Engineer: A proline sits in a loop just ahead of a helix on our target, the sporulation-control protein Spo0M, and a nanobody is modelled against it.

The target sequence is: MFQKFLASVGIGSAKVDTVLERDEYTVGEEIVGKVHITGGSVSQEIESIYLTLSTSYVREVDDKKVTATYDLERVRLTDPFSVEPNEKVEIPFSFLMPIEAPLTLGMKTVWVHTGLDIKRSIDPSDRDYIQVLPNALLNSVLNSVNQLGFKARHVECEELPYRLRKQVPFAQEFEFIPVSGEYYGKLDELELLILPSVHDRLEIIMEVDRKSRGLAGLFAEALDLDEKVIRFTVTNEDIPTMQQKINNNIF

The starting nanobody is: QVQLVESGGGLVQPGGSLRLSCVDSRSIVSIAWSNWYRQAPGKERELVAALSREGRTYYADSVKGRFTISRDNAKNTVYLQMRDLKPEDTAVYYCNLFTLASLFGNPWGQGTQVTVSS

The two are predicted to dock like this:
């Protein structure tokens, strides 16, 4: 089954329409598609066409949550060229889904958009939403937490404190609650903050029974790491025994 | 409620072969990863094979070259082909399908027993 996202870009002249081969991609998978350009009523010089992969995340400003955006990848598709009236141009593209891309879990939080740079007239409002699926390592981590008797209650991308940032200003926070198993009745929640992966590793910050939520709590925990907050790394070598590695870090 | 159904286990001699099957009767969600786990008596459940939506595979070192995971999209069925079975492969085998929704709840099936003995 395939779905194509159609987008239109531009004001008053040449139009661009972006078509992706699929609407679901695994981290590290090649995103393939085409940009269709239709000339307007007059000849136009186009400085460039940019394809941008973006995500949203939550930050706190004055004790209020606001949504921010971040460009995960930006690809220049063309050098300057001219498009004639009603001319049709097709430009294929491909790029890798960045390893920093967060899971979407059905939400509209990751998208592709295309902009025509025509004398700095760009309209980025056309978003082609896609689903981001876990790689093998993240799949193993999330399944292992489930095997320990937890289920997610809330998942959100939140702004990272500067001291924790690597490649991107956010991390994906998973709030789990025990519903069965060893930890049912022993703890109220387990939070995993999954830092964006680098190569074949994930850095995880884990906390049992976090006392505060949101950016302020995350910032305080990062600065004052105490014995309740554990930071550890998992790699592909951990996959066979991931459940035990996670379990060993809960207390 | 209808869940995962594993089948194809049984008693086999060392060096034998079995093919396990996993059918999800719900069949309505995009599957990101199809996973086969096993649990030997007294041991933790371990991941032995995984298959991504786009065809990437993972195999535990103990089964590489002997086990093959595959999927028949027309039948919505995931297979684990096991060859050159060894006594240490004796376990209950569980299928687990990771979907975008499964993080919020995805119970395990009953599993299928594989016993390798002379």
């Amino acid at each position: 089954m395939f779905q194509k996202f159609l987008a239109s870009v531009g004001i008053g002249s040449a139009k661009v329409d972006t078509v992706l081969e699929r609407d679901e991609y695994t981290v590290g998978e090649e995103i393939v598609g085409k940009v269709h350009i239709t000339g307007g009523s007059v000849s136009q010089e186009i400085e460039s066409i940019y394809l941008t992969l973006s995500t949203s995340y939550v930050r706190e400003v004055d004790d209020k949550k606001v949504t921010a955006t971040y460009d995960l990848e930006r690809v220049r598709l063309t050098d300057p060229f001219s498009v004639e009236p009603n001319e049709k141009v097709e430009i294929p593209f491909s790029f890798l889904m960045p390893i920093e891309a967060p899971l979407t879990l059905g939400m509209k939080t990751v998208w592709v958009h295309t902009g025509l740079d025509i004398k700095r007239s760009i309209d980025p409002s056309d978003r082609d939403y896609i689903q981001v699926l876990p790689n093998a390592l993240l799949n193993s981590v999330l399944n292992s937490v489930n095997q320990l008797g937890f289920k997610a209650r809330h998942v959100e991308c939140e702004e990272l404190p500067y001291r924790l940032r690597k490649q991107v200003p956010f991390a994906q926070e998973f709030e789990f609650i025990p519903v069965s198993g060893e930890y049912y009745g022993k703890l109220d929640e387990l939070e995993l903050l999954i830092l964006p992966s680098v190569h074949d590793r994930l850095e995880i910050i884990m906390e049992v029974d976090r006392k505060s939520r949101g950016l302020a709590g995350l910032f305080a925990e990062a600065l004052d790491l105490d014995e309740k907050v554990i930071r550890f790394t998992v790699t592909n070598e951990d996959i066979p025994t991931m459940q035990q590695k996670i379990n060993n870090n809960i207390f | 409620q209808v869940q995962l159904v594993e089948s194809g286990g049984g008693l086999v001699q060392p060096g034998g072969s079995l093919r396990l099957s996993c059918v999800d009767s719900r069949s309505i969600v995009s599957i990101a990863w199809s996973n086969w786990y096993r649990q030997a008596p007294g041991k933790e459940r371990e991941l032995v094979a995984a298959l991504s939506r786009e065809g990437r595979t993972y195999y535990a070192d103990s089964v590489k070259g002997r086990f093959t995971i595959s999927r028949d999209n027309a039948k919505n069925t995931v297979y684990l082909q096991m060859r050159d079975l060894k006594p240490e492969d004796t376990a209950v085998y569980y299928c687990n399908l990771f979907t975008l929704a499964s993080l919020f709840g995805n119970p395990w099936g009953q599993g299928t027993q594989v016993t390798v003995s002379s």

Analyst: Every structure and outcome here comes from a model, and none is an experimental finding. Numbering is sequential along each chain, with no antibody scheme. That proline is the target's P134, and the mutations are all in the nanobody.

Engineer: In CDR1, W33 hydrogen-bonds to the target's P134 backbone and lies against P134, N135, A136 and N139. In CDR3, F98 touches P134 and L142. Verdict on W33V with F98K?

Analyst: Predicted to be highly detrimental, with no reliable pose. Losing two rings and putting a charge beside nonpolar residues could both hurt, but their effects can't be separated.

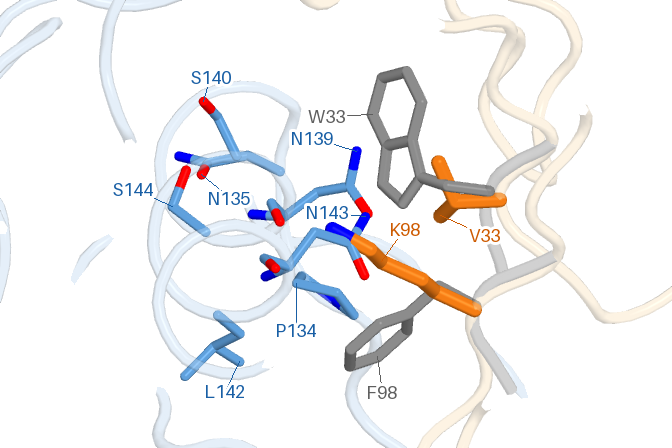
W33V and F98K laid onto the earlier pose near target P134, N139 and L142, with old side chains gray, new ones orange and target residues blue. The close-ups each come from a single predicted structure, whose polar contacts are dashed; the text goes by what most predictions agree on, which may be fewer bonds.

Engineer: R56 in CDR2 has no lasting target contact. Would R56E be expected to raise or lower binding?

Analyst: Neither, according to the prediction. E56 also makes no stable contact, which may explain why reversing the charge is tolerated. The binder's E54 gains a salt bridge to target R22, but the start remains the incumbent.

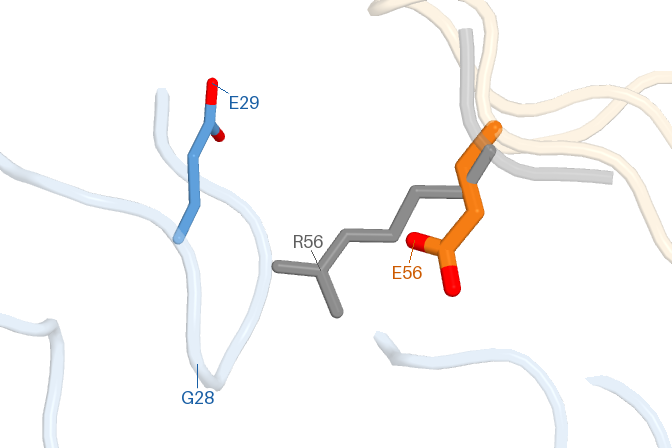
R56E with target G28 and E29.

Engineer: N35 hydrogen-bonds to target N139, while R53 forms a salt bridge with target E24 and rests on L133. Are N35V and R53D predicted to make a better or worse binder?

Analyst: A much worse one in the prediction, which finds no dependable pose. Valine cannot keep the hydrogen bond, and aspartate would face an acid. Either could be responsible.

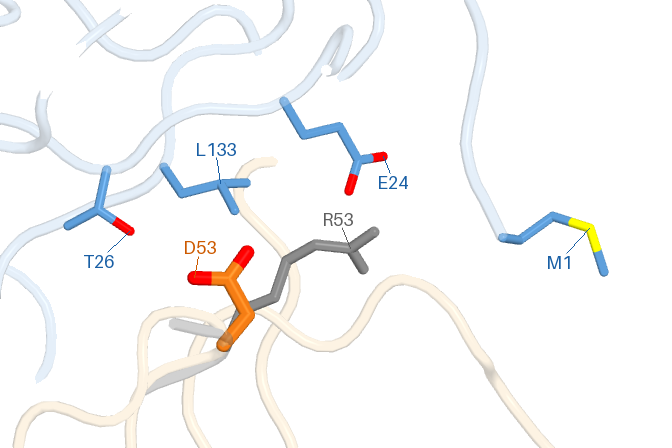
R53D laid onto the earlier pose, with target E24, T26 and L133.

Engineer: S30 hydrogen-bonds to target E24. Good or bad for predicted binding: S30G with N35D, again replacing N139's partner?

Analyst: Predicted to be very bad, and the pose is uncertain. Glycine removes a hydroxyl and aspartate brings charge into the interface, though neither is tested alone.

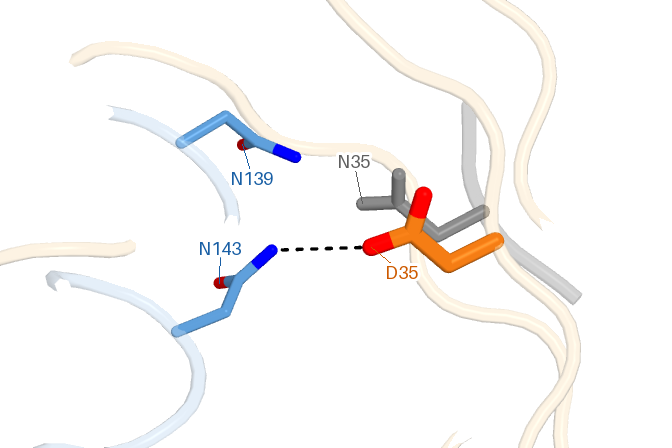
N35D with target N139 and N143.

Engineer: Is N35I by itself, at that same N139 contact, predicted to weaken binding?

Analyst: Yes, the model expects a weaker binder. I35 leans on target N143, and the binder's Y37 gains a hydrogen bond there. That apparently fails to replace the bond to N139. Needing a neutral polar group would fit all three replacements at 35.

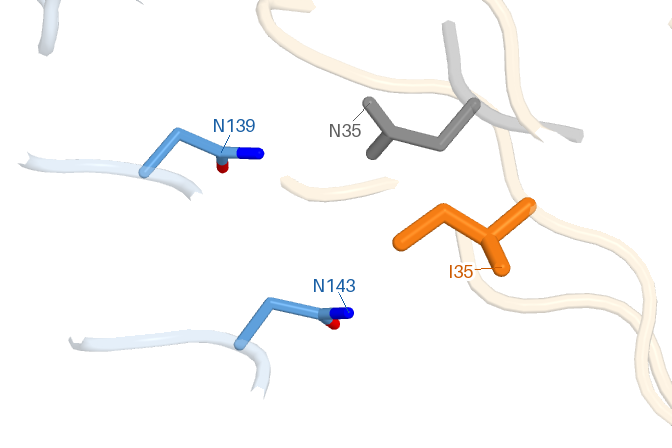
N35I with target N139 and N143.

Engineer: N106 in CDR3 only grazes target N146. Is N106T an improvement?

Analyst: No, predicted binding is neither better nor worse. Threonine brushes N146 just as lightly, so this position probably contributes little. The incumbent is still the start.

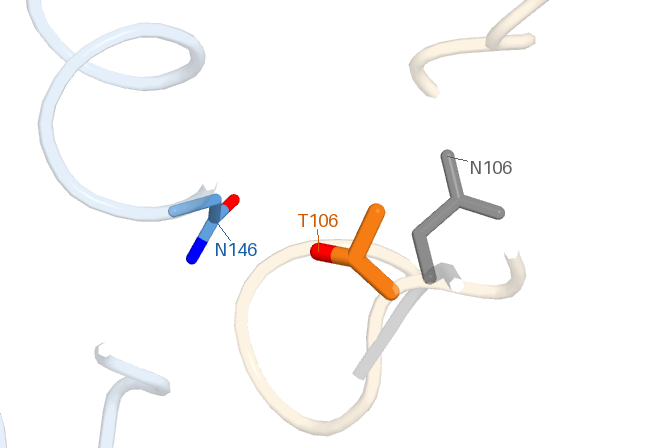
N106T with target N146.

Engineer: Y58 in CDR2 rests on target I239, and L100 in CDR3 on target L105, Q131 and L133. Verdict on Y58I with L100M?

Analyst: Beneficial, by prediction, so this mutant becomes the incumbent. I58 touches A136 as well as I239, M100 keeps leucine's partners, and Y37 gains a hydrogen bond to target N143. Both side chains plausibly suit these largely nonpolar patches, but neither can take the credit alone.

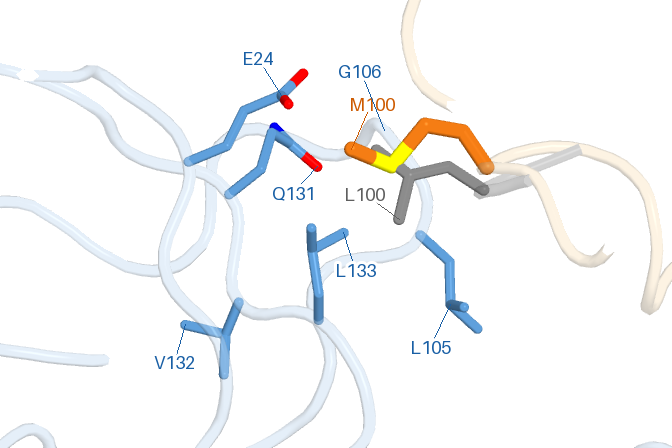
L100M with target L105, Q131 and L133.

Engineer: W33 still bonds to the target's P134 backbone and covers N135, A136 and N139. F104 in CDR3 touches target L105, A152 and V155. Relative to the incumbent, would W33F with F104Y be expected to raise or lower binding?

Analyst: The model predicts they lower it, so both are dropped. F33 keeps the packing but lacks the ring NH for that hydrogen bond. Y104 retains only A152, and N35 loses its bond to target N139. Any of these losses might contribute.

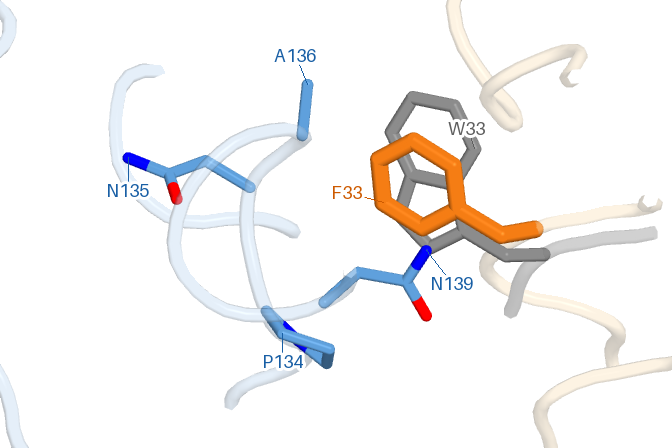
W33F with target P134, N135, A136 and N139.

Engineer: I58 sits against target A136 and I239. Is I58F expected to make a better or worse binder?

Analyst: A better one, the model says, and it is the new incumbent. F58 trades A136 for P240 while keeping I239, and the framework's E46 and L47 also engage target P240. A broad nonpolar ring probably covers this patch more fully than isoleucine.

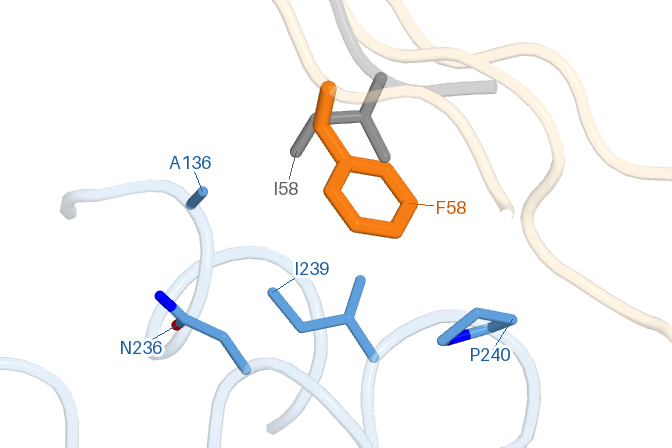
I58F with target A136, I239 and P240.

Engineer: F104 now touches only target A152. Good or bad: F104Y alone?

Analyst: Neither, in the prediction, and phenylalanine stays. Y104 merely skims target K151, so the old contact seems to matter little here. That casts suspicion on W33F in the earlier pair, although the background has changed.

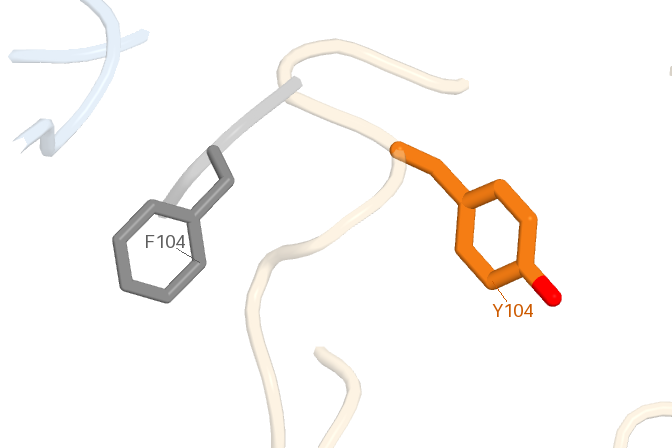
F104Y with the old binder laid onto the new pose, and no target residue near enough to draw.

Engineer: S34 in CDR1 has no regular target contact, and F104 still meets A152. Does S34L with F104W weaken the modelled binding?

Analyst: It is predicted to strengthen it, and both are carried forward. L34 stays off the target and W104 keeps A152, so their own contacts don't explain the gain. The pose shifts, however. W33 gives up its bond to target P134 and gains S140, N143 and I239, while S30 lets go of target E24. That reseating may be the benefit, but I can't assign it to either mutation.

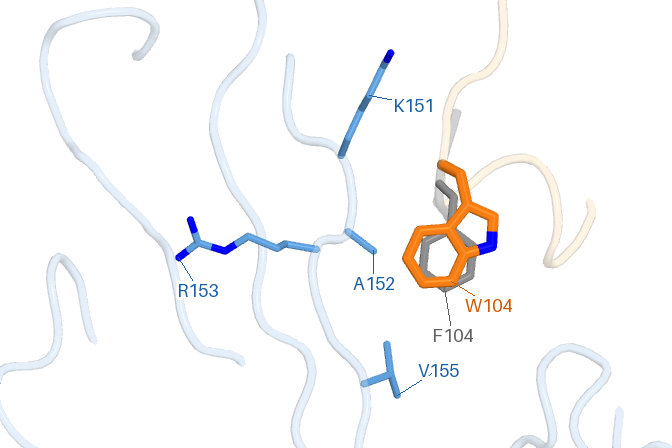
F104W with target K151, A152, R153 and V155.

Engineer: M100 now lies against target L105, P134 and L142, and the binder's G105 just reaches target K151. Is M100R with G105F an improvement?

Analyst: No, it is a large predicted regression, without a trustworthy pose. Arginine would put charge in a hydrophobic patch, and phenylalanine could crowd or stiffen the loop. The two effects are confounded.

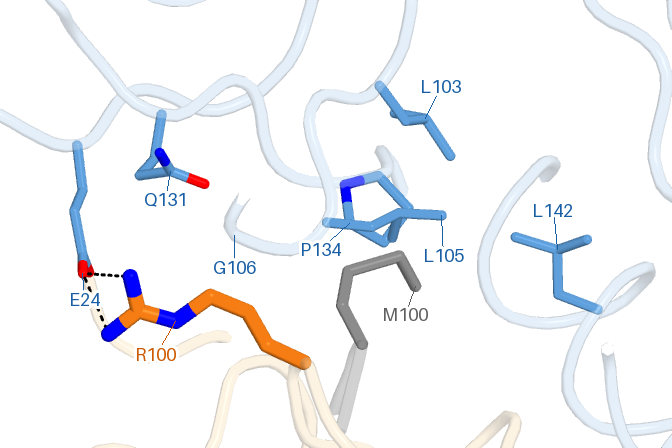
M100R with target L105, P134 and L142.

Engineer: R53 now has a salt bridge to target E29, a hydrogen bond to T26 and packing on L133, though the like-charged R22 is close. Verdict on R53Y?

Analyst: Strongly detrimental in the model. Y53 makes only glancing contact with target T26, L133, P134 and N139, and W33 loses S140, N143 and I239. The arginine's polar bonds may help hold the whole pose.

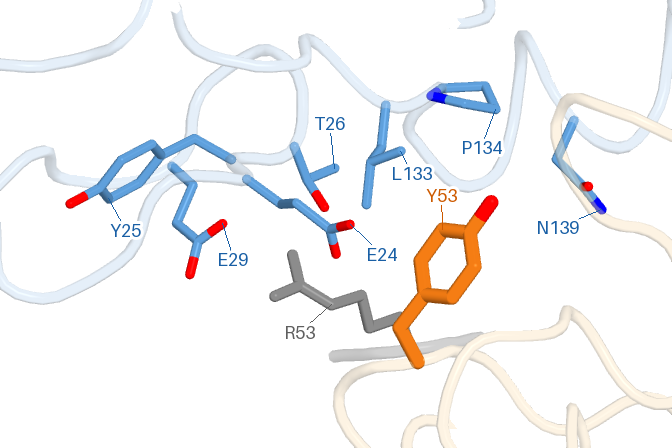
R53Y with target T26, E29, L133 and P134.

Engineer: Would R53V, replacing that same partner of T26 and E29, be predicted to raise or lower binding?

Analyst: It is expected to lower it, and sharply. V53 keeps no consistent contact, and the binder's N96 loses its hydrogen bond to target N143. Valine presumably lacks both the reach and the polar tip.

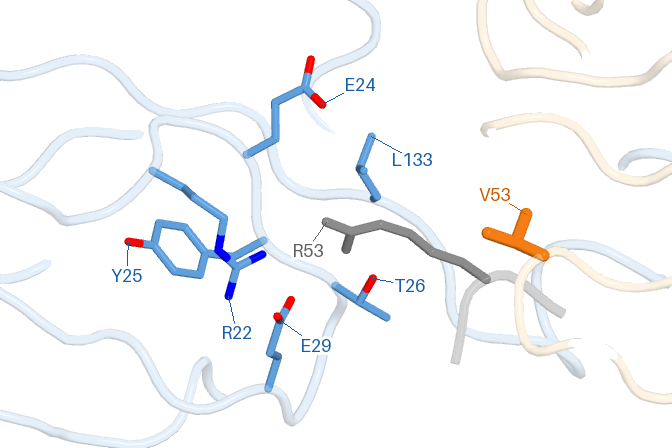
R53V with target T26, E29 and L133.

Engineer: S52 rests on target A136, next to R53 and its bonds. Are S52T and R53K expected to make a better or worse binder?

Analyst: A far worse one, by prediction. T52 hardly meets A136, K53 only brushes target E24 and L133, and W33 loses N143. S52T may share the blame, but every replacement at 53 fits a need for arginine's guanidinium group, which can bond to several partners at once.

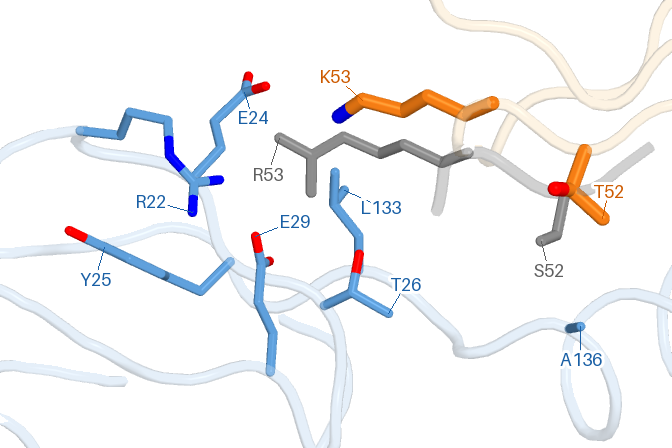
R53K and S52T with target E24, T26, E29, L133 and A136.

Engineer: The binder's L103 in CDR3 nestles against target L142 and F176, and its backbone hydrogen-bonds to that of A152. Good or bad: L103N?

Analyst: Very bad for predicted binding. N103 sits loosely by target N146, K151 and A152. The pose shifts, and W33 loses S140, N143 and I239, with new framework contacts failing to compensate. A polar amide likely cannot anchor the loop in that hydrophobic site.

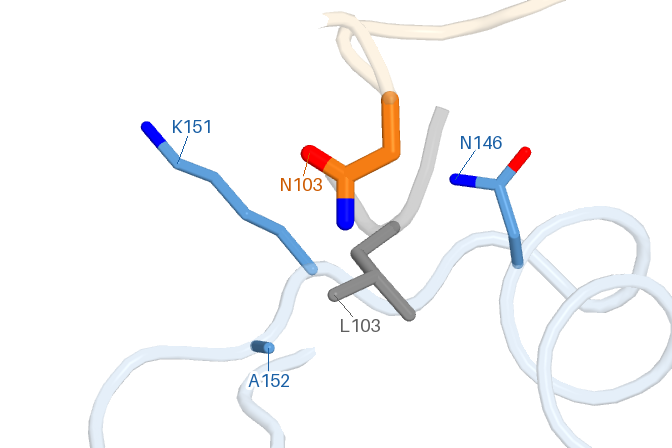
L103N with the old binder laid onto the new pose, near target N146, K151 and A152.

Engineer: Which design is best overall?

Analyst: The one carrying S34L, Y58F, L100M and F104W. It is predicted to bind far better than the start, with a confidently modelled interface.

Its sequence is: QVQLVESGGGLVQPGGSLRLSCVDSRSIVSIAWLNWYRQAPGKERELVAALSREGRTFYADSVKGRFTISRDNAKNTVYLQMRDLKPEDTAVYYCNLFTMASLWGNPWGQGTQVTVSS

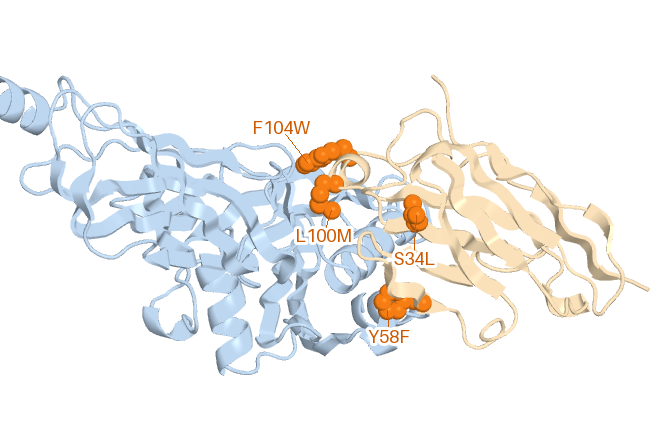
The final complex, with the target pale blue, the binder pale orange and side chains that differ from the start as orange spheres.

Engineer: What does this target want from a binder?

Analyst: The predictions most clearly favor arginine at binder position 53, bonding to target T26 and E29, leucine at 103 against L142 and F176, and phenylalanine at 58 over A136 and I239. With less direct evidence, they favor tryptophan at 33 along the target's A136 to N143 helix, and hydrophobic F98 and M100 around L142. The binder's Y37 and N96 add hydrogen bonds to target N143. L34 and W104 are supported only as a pair, and 56 and 106 tolerate the swaps tried.

The predictions argue against replacing R53, even with a residue of the same charge, or making 103 polar. They also disfavor swapping N35 for a hydrophobic residue and, more tentatively, shrinking W33 or putting charge at 35, 98 or 100.